The target is subunit 2 of the ER membrane protein complex, from a grass of the BOP clade; the chain shown may be one domain of it. The complex helps insert proteins into the endoplasmic reticulum membrane.

Target sequence: MAAAATATAAAADDEARLLRLEEQAEHGGGGAWEYLCLVRKLRARRPDPVLRIGLELLNNSSARSRLASEQWTLYEQVAVAAMDCQRLDVAKDCIGVLSKKFPGSARVGKFFWISA

The binder is a minibinder of 85 residues, and its starting sequence serves as the first template.

Starting binder sequence: SNKPSRKTLKRLVKIIREVIKEHPDDSKEELVAKALKRARKYLDKQDLSPAAKALAMAKFAILAVLVVMGNTDLTDDELVARLAS

This is the structural model for those sequences.
């Protein structure tokens, strides 16, 4: 009983934190990456704010570069959110970037067959 | 027809899973390429307009890359829903 109640309270705290970070990130208060990490941790389904916040982060080249290897996780998260928001153009661009990580990925042909 | 059937979408998801399972030593690029080839061959046999086939292939390619990258834990039902959307 105590363990179950504690787990429920921790989940509620995480959800409240998620919404506070979302508000903060959308209003220029920072915390975009922390928000996106928390969305993944909680498996939250919030595609519209994820797309907006994620794209803003991707479009900031210095912030994106500071993510190093984690920027690829960001591209994946944004791609899924874009599909949920019916923005296949954005999703396609994200997987185009991701496919360049594959061995021999200099080929434009992979992106070509997606767009054809 | 302008929309793939639910059966068709389920088969597309199965293609992704089968390619991964059947080729444990393939690179991610090889897995995606095989999945796309099989999906295109399968969709060409379905009664779908060229526009519907192109849309289905675009959605499939996005999902195949995401599944092969291994960072998403989308279920088969979630994949089907996104192909249908």
């Amino acid at each position: 009983m105590a363990a179950a109640a504690t787990a429920t309270a921790a989940a509620a705290d995480d959800e409240a934190r998620l919404l506070r970070l979302e508000e903060q990130a959308e209003h220029g208060g920072g915390g975009a990456w922390e928000y996106l990490c928390l969305v993944r941790k909680l498996r939250a389904r919030r595609p519209d704010p994820v797309l907006r916040i994620g794209l803003e982060l991707l479009n900031n080249s210095s912030a994106r570069s500071r993510l190093a290897s984690e920027q690829w996780t960001l591209y994946e998260q944004v791609a899924v959110a874009a599909m949920d928001c019916q923005r296949l153009d954005v999703a396609k661009d994200c997987i185009g970037v991701l496919s360049k990580k594959f061995p021999g990925s200099a080929r434009v042909g992979k992106f070509f067959w997606i767009s054809a | 027809s302008n929309k793939p059937s639910r059966k068709t979408l389920k088969r597309l998801v199965k293609i992704i899973r089968e390619v991964i399972k059947e080729h444990p030593d393939d690179s991610k690029e090889e897995l995606v390429a095989k999945a796309l080839k099989r999906a295109r061959k399968y969709l060409d046999k379905q009664d779908l307009s060229p526009a519907a086939k192109a849309l289905a292939m675009a959605k499939f390619a996005i999902l195949a890359v995401l599944v092969v990258m291994g960072n998403t834990d989308l279920t088969d039902d979630e994949l089907v829903a996104r192909l249908a959307s």

The site on the target is mostly helical. E76, A79, V80, M83, D84, L88, A91, K92, I95, L98 and S99 lie in helices and offer a largely nonpolar surface edged with charge. Loops add R43, R45 and Q86 on one side and F102, P103 and G104 on the other.

The binder meets this site mainly with its helix 3, where K59, I62 and L63 touch the target's M83, V65 reaches I95 and F102, L66 lies against E76, and M69 meets F102. From helix 2, K28 and V32 also contact F102, while E29 forms a salt bridge with the target's R107. In the loop after helix 3, N71 hydrogen-bonds to E76 and D73 pairs with R43. R82, in helix 4, pairs with D84 but sits near the like-charged R45.

Every structure and binding effect described here is computed, and however plausible, none has been measured. Each variant is compared with the template, the best-ranked design so far, and replaces it only if it ranks higher.

## Variant 1: E29A

The edit E29A, in helix 2, is predicted to bind much more weakly, and the template stays. In the template, E29 contacts the target's R107 and forms a salt bridge with it. The model finds no reliable placement for the variant, so its new contacts cannot be read. A likely reason is that alanine is too short to reach the target from here.

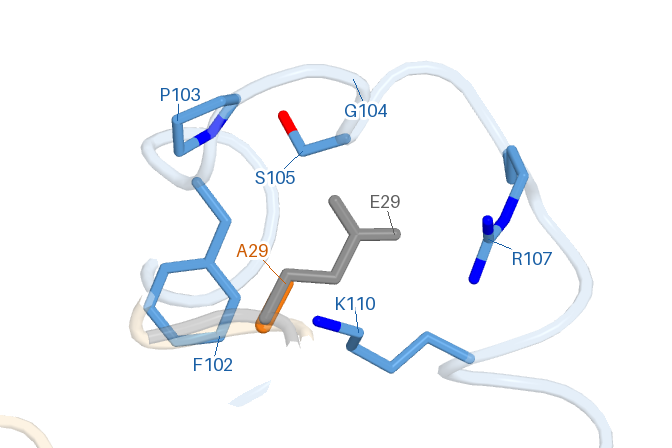
Close-up of E29A laid onto the template's pose, with the old side chain gray, the new one orange, and the target's F102, P103, G104, S105, R107 and K110 blue. These views use one predicted model apiece and draw its polar contacts as dashes; some don't hold up in repeat predictions, and the text doesn't count them.

## Variant 2: L66K

L66K, in the middle of helix 3, ranks far lower than the template and is dropped. L66 lies against the target's E76, with the nonpolar A79 and V80 nearby. Again the model settles on no trustworthy pose. Lysine could in principle pair with E76, but the probable cost is placing a charge against a mostly nonpolar surface.

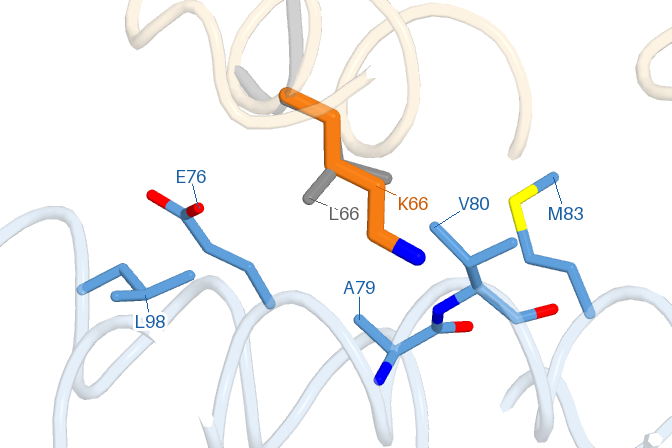
Close-up of L66K laid onto the template's pose, with the target's E76, A79, V80, M83 and L98.

## Variant 3: D73T

With D73T, in the loop after helix 3, predicted binding is about unchanged, so the template is kept. D73 forms a salt bridge with the target's R43; T73 has no charge and hardly reaches it. Elsewhere, the binder's R82 gains contact with D84 while V32 loses F102. The salt bridge to R43 therefore seems to contribute little by itself.

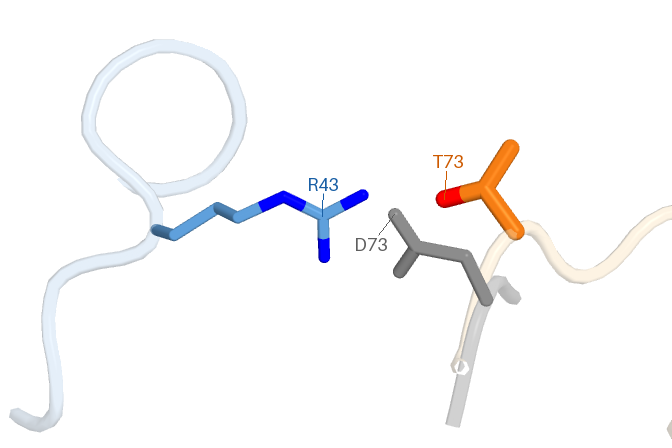
Close-up of D73T beside the target's R43.

## Variant 4: K28E

K28E, in helix 2, is predicted to bind more weakly, and the template stands. Both the old lysine and the new glutamate lie against the target's F102. The binder's V32 loses its contact with F102, while the backbone of S85, at the chain's end, gains a hydrogen bond to Q86. These contacts do not explain the drop: V32 loses the same contact in D73T without a penalty.

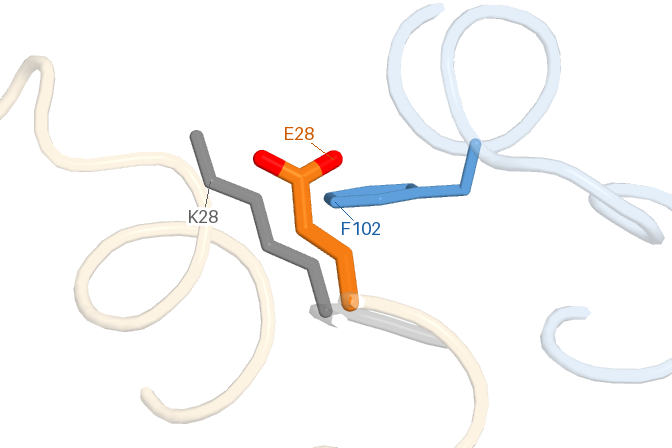
Close-up of K28E beside the target's F102.

## Variant 5: A61E

A61E, in helix 3, is predicted to bind much more tightly, and it becomes the new template. A61 makes only slight contact with the target's I95. E61 lies firmly against I95 and also forms a salt bridge with K92. The longer side chain probably helps by filling space that alanine leaves open, with the opposite charge of K92 as a possible further benefit.

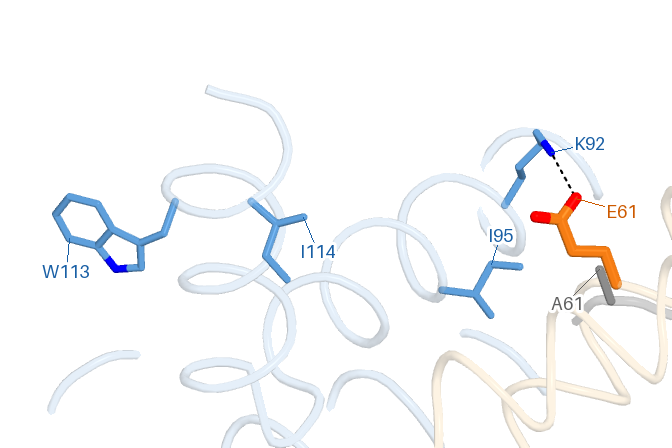
Close-up of A61E with the target's K92, I95, W113 and I114.

## Variant 6: I20V

Now made on the template carrying E61, I20V leaves the predicted ranking about where it was, and it is not carried forward. Residue 20 is in helix 1 and has no lasting contact with the target, either as isoleucine or as valine. A small trim between two nonpolar side chains away from the interface would be expected to matter little.

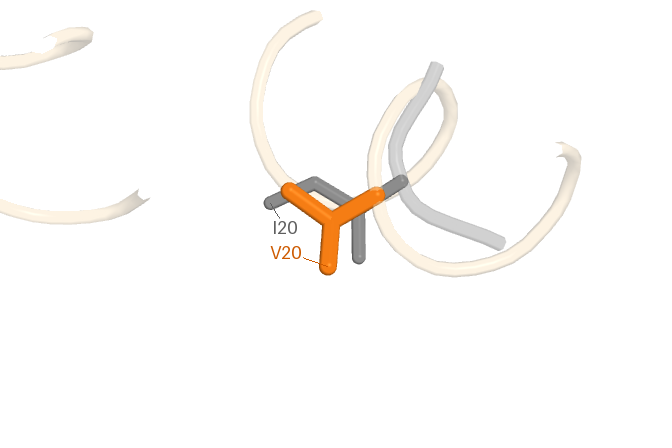
Close-up of I20V, with no target residue near enough to be drawn.

## Variant 7: L63V

L63V, in helix 3, brings no real change in predicted binding, so the template remains. Leucine and the smaller valine both touch the target's M83. The binder shifts somewhat: R82 gains contact with M83, and L66 loses contact with A79. The likely reason for the tie is that valine is still nonpolar and still meets the methionine.

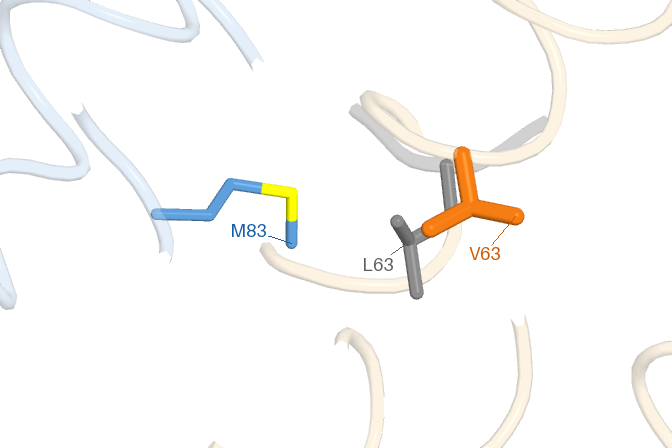
Close-up of L63V against the target's M83.

## Variant 8: E61H

E61H, which alters the residue introduced by A61E, ranks about level with the template, and E61 is retained. Histidine gives up the salt bridge with the target's K92 but keeps the contact with I95. The pose moves, bringing the binder's I62 to K92 and R82 to V80. Since both side chains reach I95, that contact may matter more here than the salt bridge, though the new contacts could also be compensating.

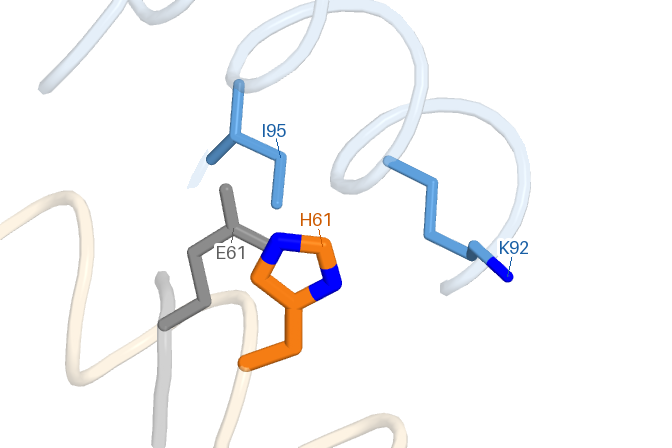
Close-up of E61H with the target's K92 and I95.

## Variant 9: E29H

E29H is predicted to bind more tightly, and it is carried forward on top of E61. In the current template, E29 lies against the target's F102 and no longer shows the salt bridge with R107. H29 keeps F102, adds G104, and its side chain hydrogen-bonds to the backbone of S99 and F102. Nearby, L66 gains I95, M69 gains S99, and N71 now bonds to E76 through its backbone rather than its side chain. Histidine plausibly suits this spot because it is both aromatic and polar, able to meet F102 and the exposed backbone together.

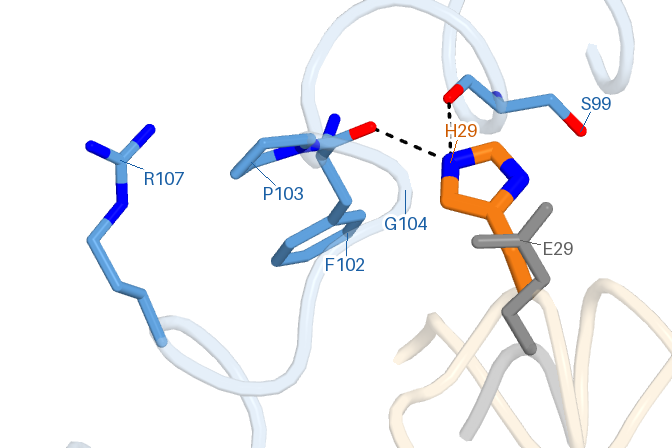
Close-up of E29H with the target's S99, F102, P103, G104 and R107.

## Variant 10: K28P

K28P, next to the new histidine, is predicted to bind about as well as the template, which is kept. Proline, like lysine, lies against the target's F102, and no other contact changes. This suggests that the lysine's charge is not essential here, so losing it is a poor explanation for the weaker K28E.

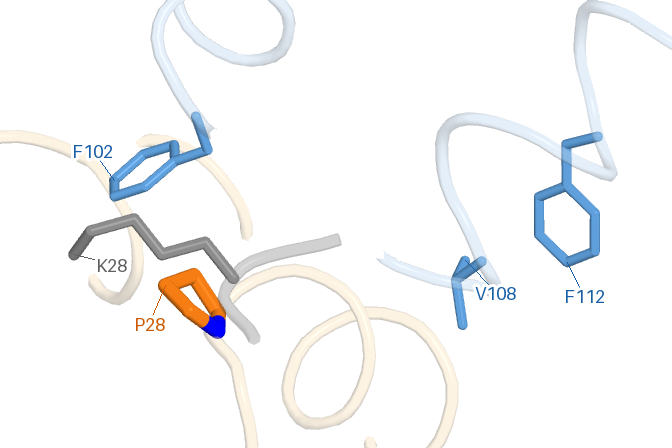
Close-up of K28P with the target's F102, V108 and F112.

## Variant 11: D25G

For D25G, in the loop before helix 2, the predicted ranking barely moves, and the template is unchanged. Neither aspartate nor glycine has a steady contact with the target. The binder's H29 loses its hydrogen bond to the backbone of F102 but gains contact with S105. One of H29's bonds can apparently be given up without a clear cost.

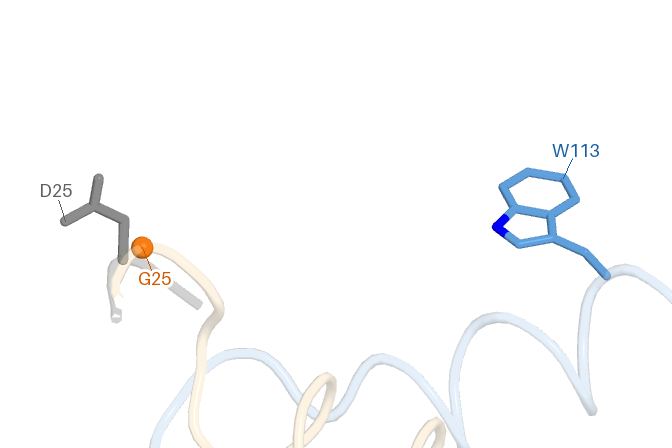
Close-up of D25G, with the target's W113 drawn nearby.

## Variant 12: K28N

K28N ranks lower than the template and is not kept. Asparagine's side chain bonds to the backbone of the target's F102 and G104 and to R107, and its own backbone bonds to that of G104. Yet the pose shifts, and H29 loses both backbone hydrogen bonds and its contact with F102. M69 and N71 pick up contacts with W113, and M69 also meets L98. The new polar contacts probably do not repay what H29 loses.

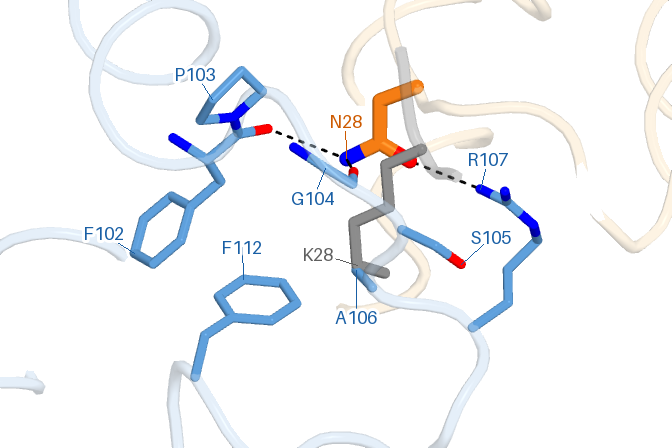
Close-up of K28N with the target's F102, P103, G104, S105, A106, R107 and F112.

## Variant 13: K28Y

K28Y is also predicted to bind more weakly, leaving the template in place. Tyrosine stays against the target's F102, an apparently good aromatic match. But the pose shifts, and H29 again loses F102 and its bonds to the backbone of S99 and F102, while N71 gains contact with E76. The bulk of tyrosine may disturb its neighbor more than its own contact helps.

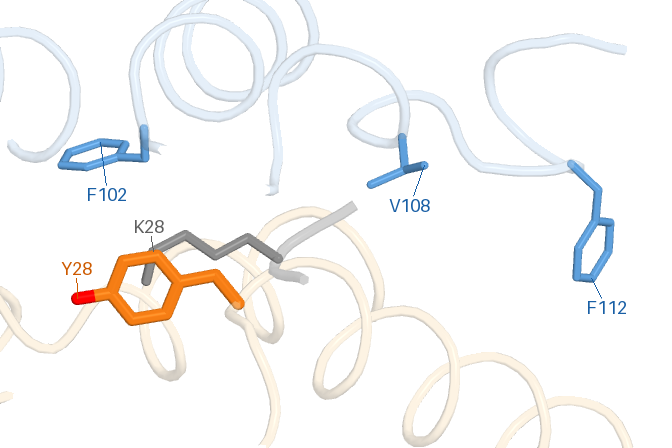
Close-up of K28Y with the target's F102, V108 and F112.

## Variant 14: L66I

L66I comes out about equal to the template, and L66 is retained. Leucine touches the target's E76, A79 and I95; isoleucine keeps only E76. H29 loses its bond to S99, E61 loses its salt bridge with K92, and M69 trades S99 for L98, while N71 regains its side-chain bond to E76. Isoleucine is as nonpolar as leucine, which probably explains why it is tolerated where lysine is not.

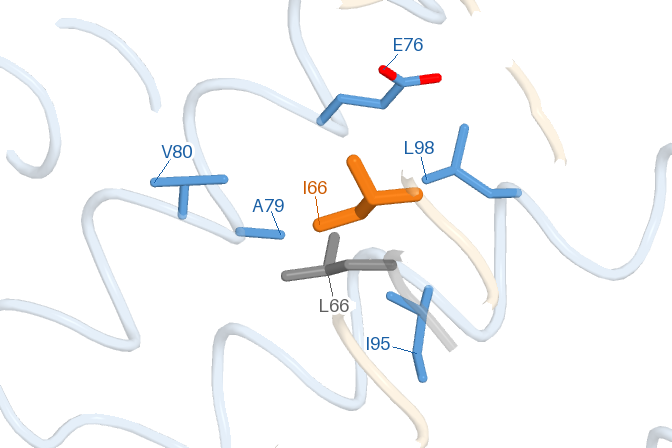
Close-up of L66I with the target's E76, A79, V80, I95 and L98.

## Variant 15: N71F

N71F, in the loop after helix 3, is predicted to bind much more weakly, and the template holds. N71 bonds to the target's E76 through its backbone. F71 instead lies against E76, L98 and F102, a larger contact on paper. The pose shifts, however: K28 loses F102, and H29 loses both backbone bonds. Phenylalanine's bulk probably pushes helix 2 out of its favorable position.

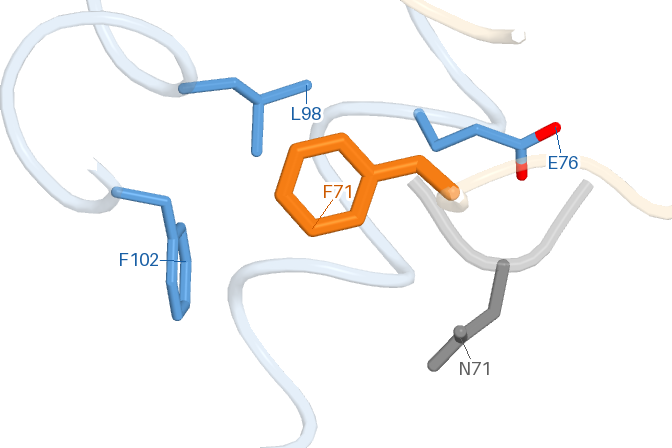
Close-up of N71F with the target's E76, L98 and F102.

## Variant 16: K59E

K59E, in helix 3, ranks far below the template and is rejected. K59 lies against the target's M83 and L88, both nonpolar. The model gives no dependable pose for the glutamate, so its contacts are unknown. Glutamate is shorter than lysine and reverses the charge; either could be responsible.

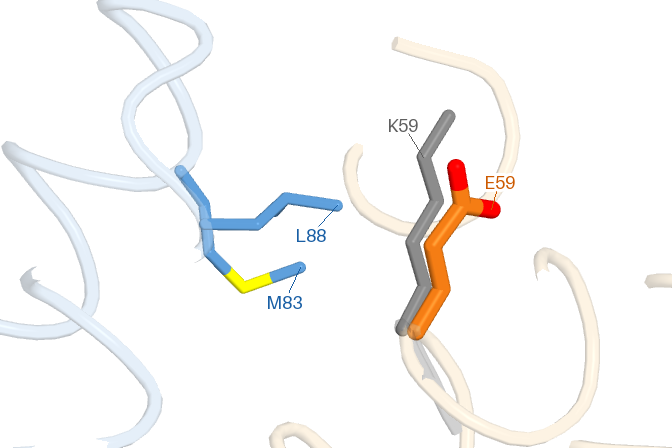
Close-up of K59E laid onto the template's pose, with the target's M83 and L88.

## Variant 17: D73Y

D73Y is predicted to bind more weakly than the template, which is kept. Tyrosine replaces the salt bridge to the target's R43 with contacts to R40 and Q77. The binder's R82 gains contact with R45 and D84, I62 gains K92, and E61 loses its salt bridge. Since threonine is tolerated here without the R43 pairing, tyrosine's size is the likelier problem.

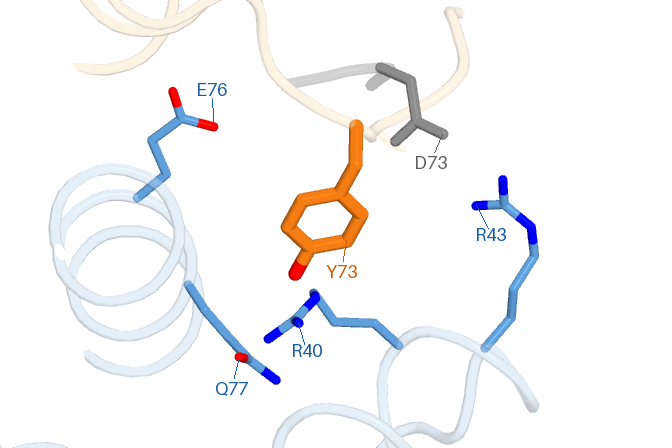
Close-up of D73Y with the target's R40, R43, E76 and Q77.

## The best design and what the site favors

The best-ranked design is the template carrying A61E and E29H, predicted to bind much more tightly than the starting binder.

Final binder sequence: SNKPSRKTLKRLVKIIREVIKEHPDDSKHELVAKALKRARKYLDKQDLSPAAKALAMAKFEILAVLVVMGNTDLTDDELVARLAS

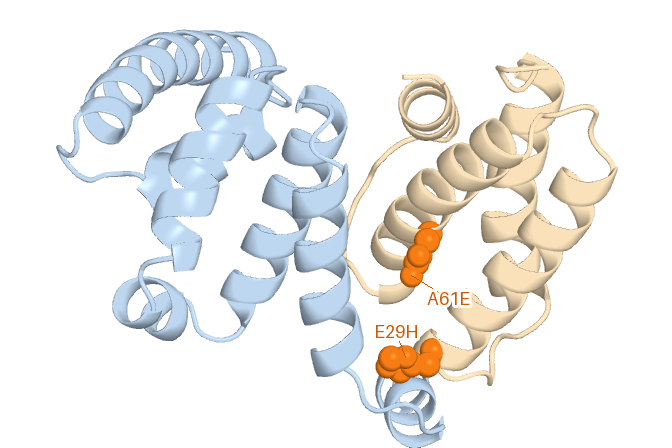
The whole final complex, with the target pale blue, the binder pale orange, and the side chains that differ from the start shown as orange spheres.

The predictions favor a nonpolar helix 3 against the target's M83, A91 and I95. Position 66 accepts leucine or isoleucine but not lysine, and position 63 accepts leucine or valine. I62, V65 and M69 belong to the same surface but are untested. At 59, the lysine is best kept, and glutamate avoided.

Position 61 favors a side chain long enough to reach I95. Glutamate and histidine rank alike, so the salt bridge with K92 looks optional.

At position 29, the predictions favor histidine, which meets F102 and nearby backbone; alanine is to be avoided. Its neighbor at 28 tolerates lysine or proline, while glutamate, asparagine and tyrosine all rank lower. With asparagine and tyrosine, H29 loses its contacts, but the glutamate result remains unexplained.

In the loop, position 71 favors asparagine over bulky phenylalanine, and position 73 accepts aspartate or threonine but not tyrosine. The broader lesson is that a new contact is predicted to help only when the contacts around it survive.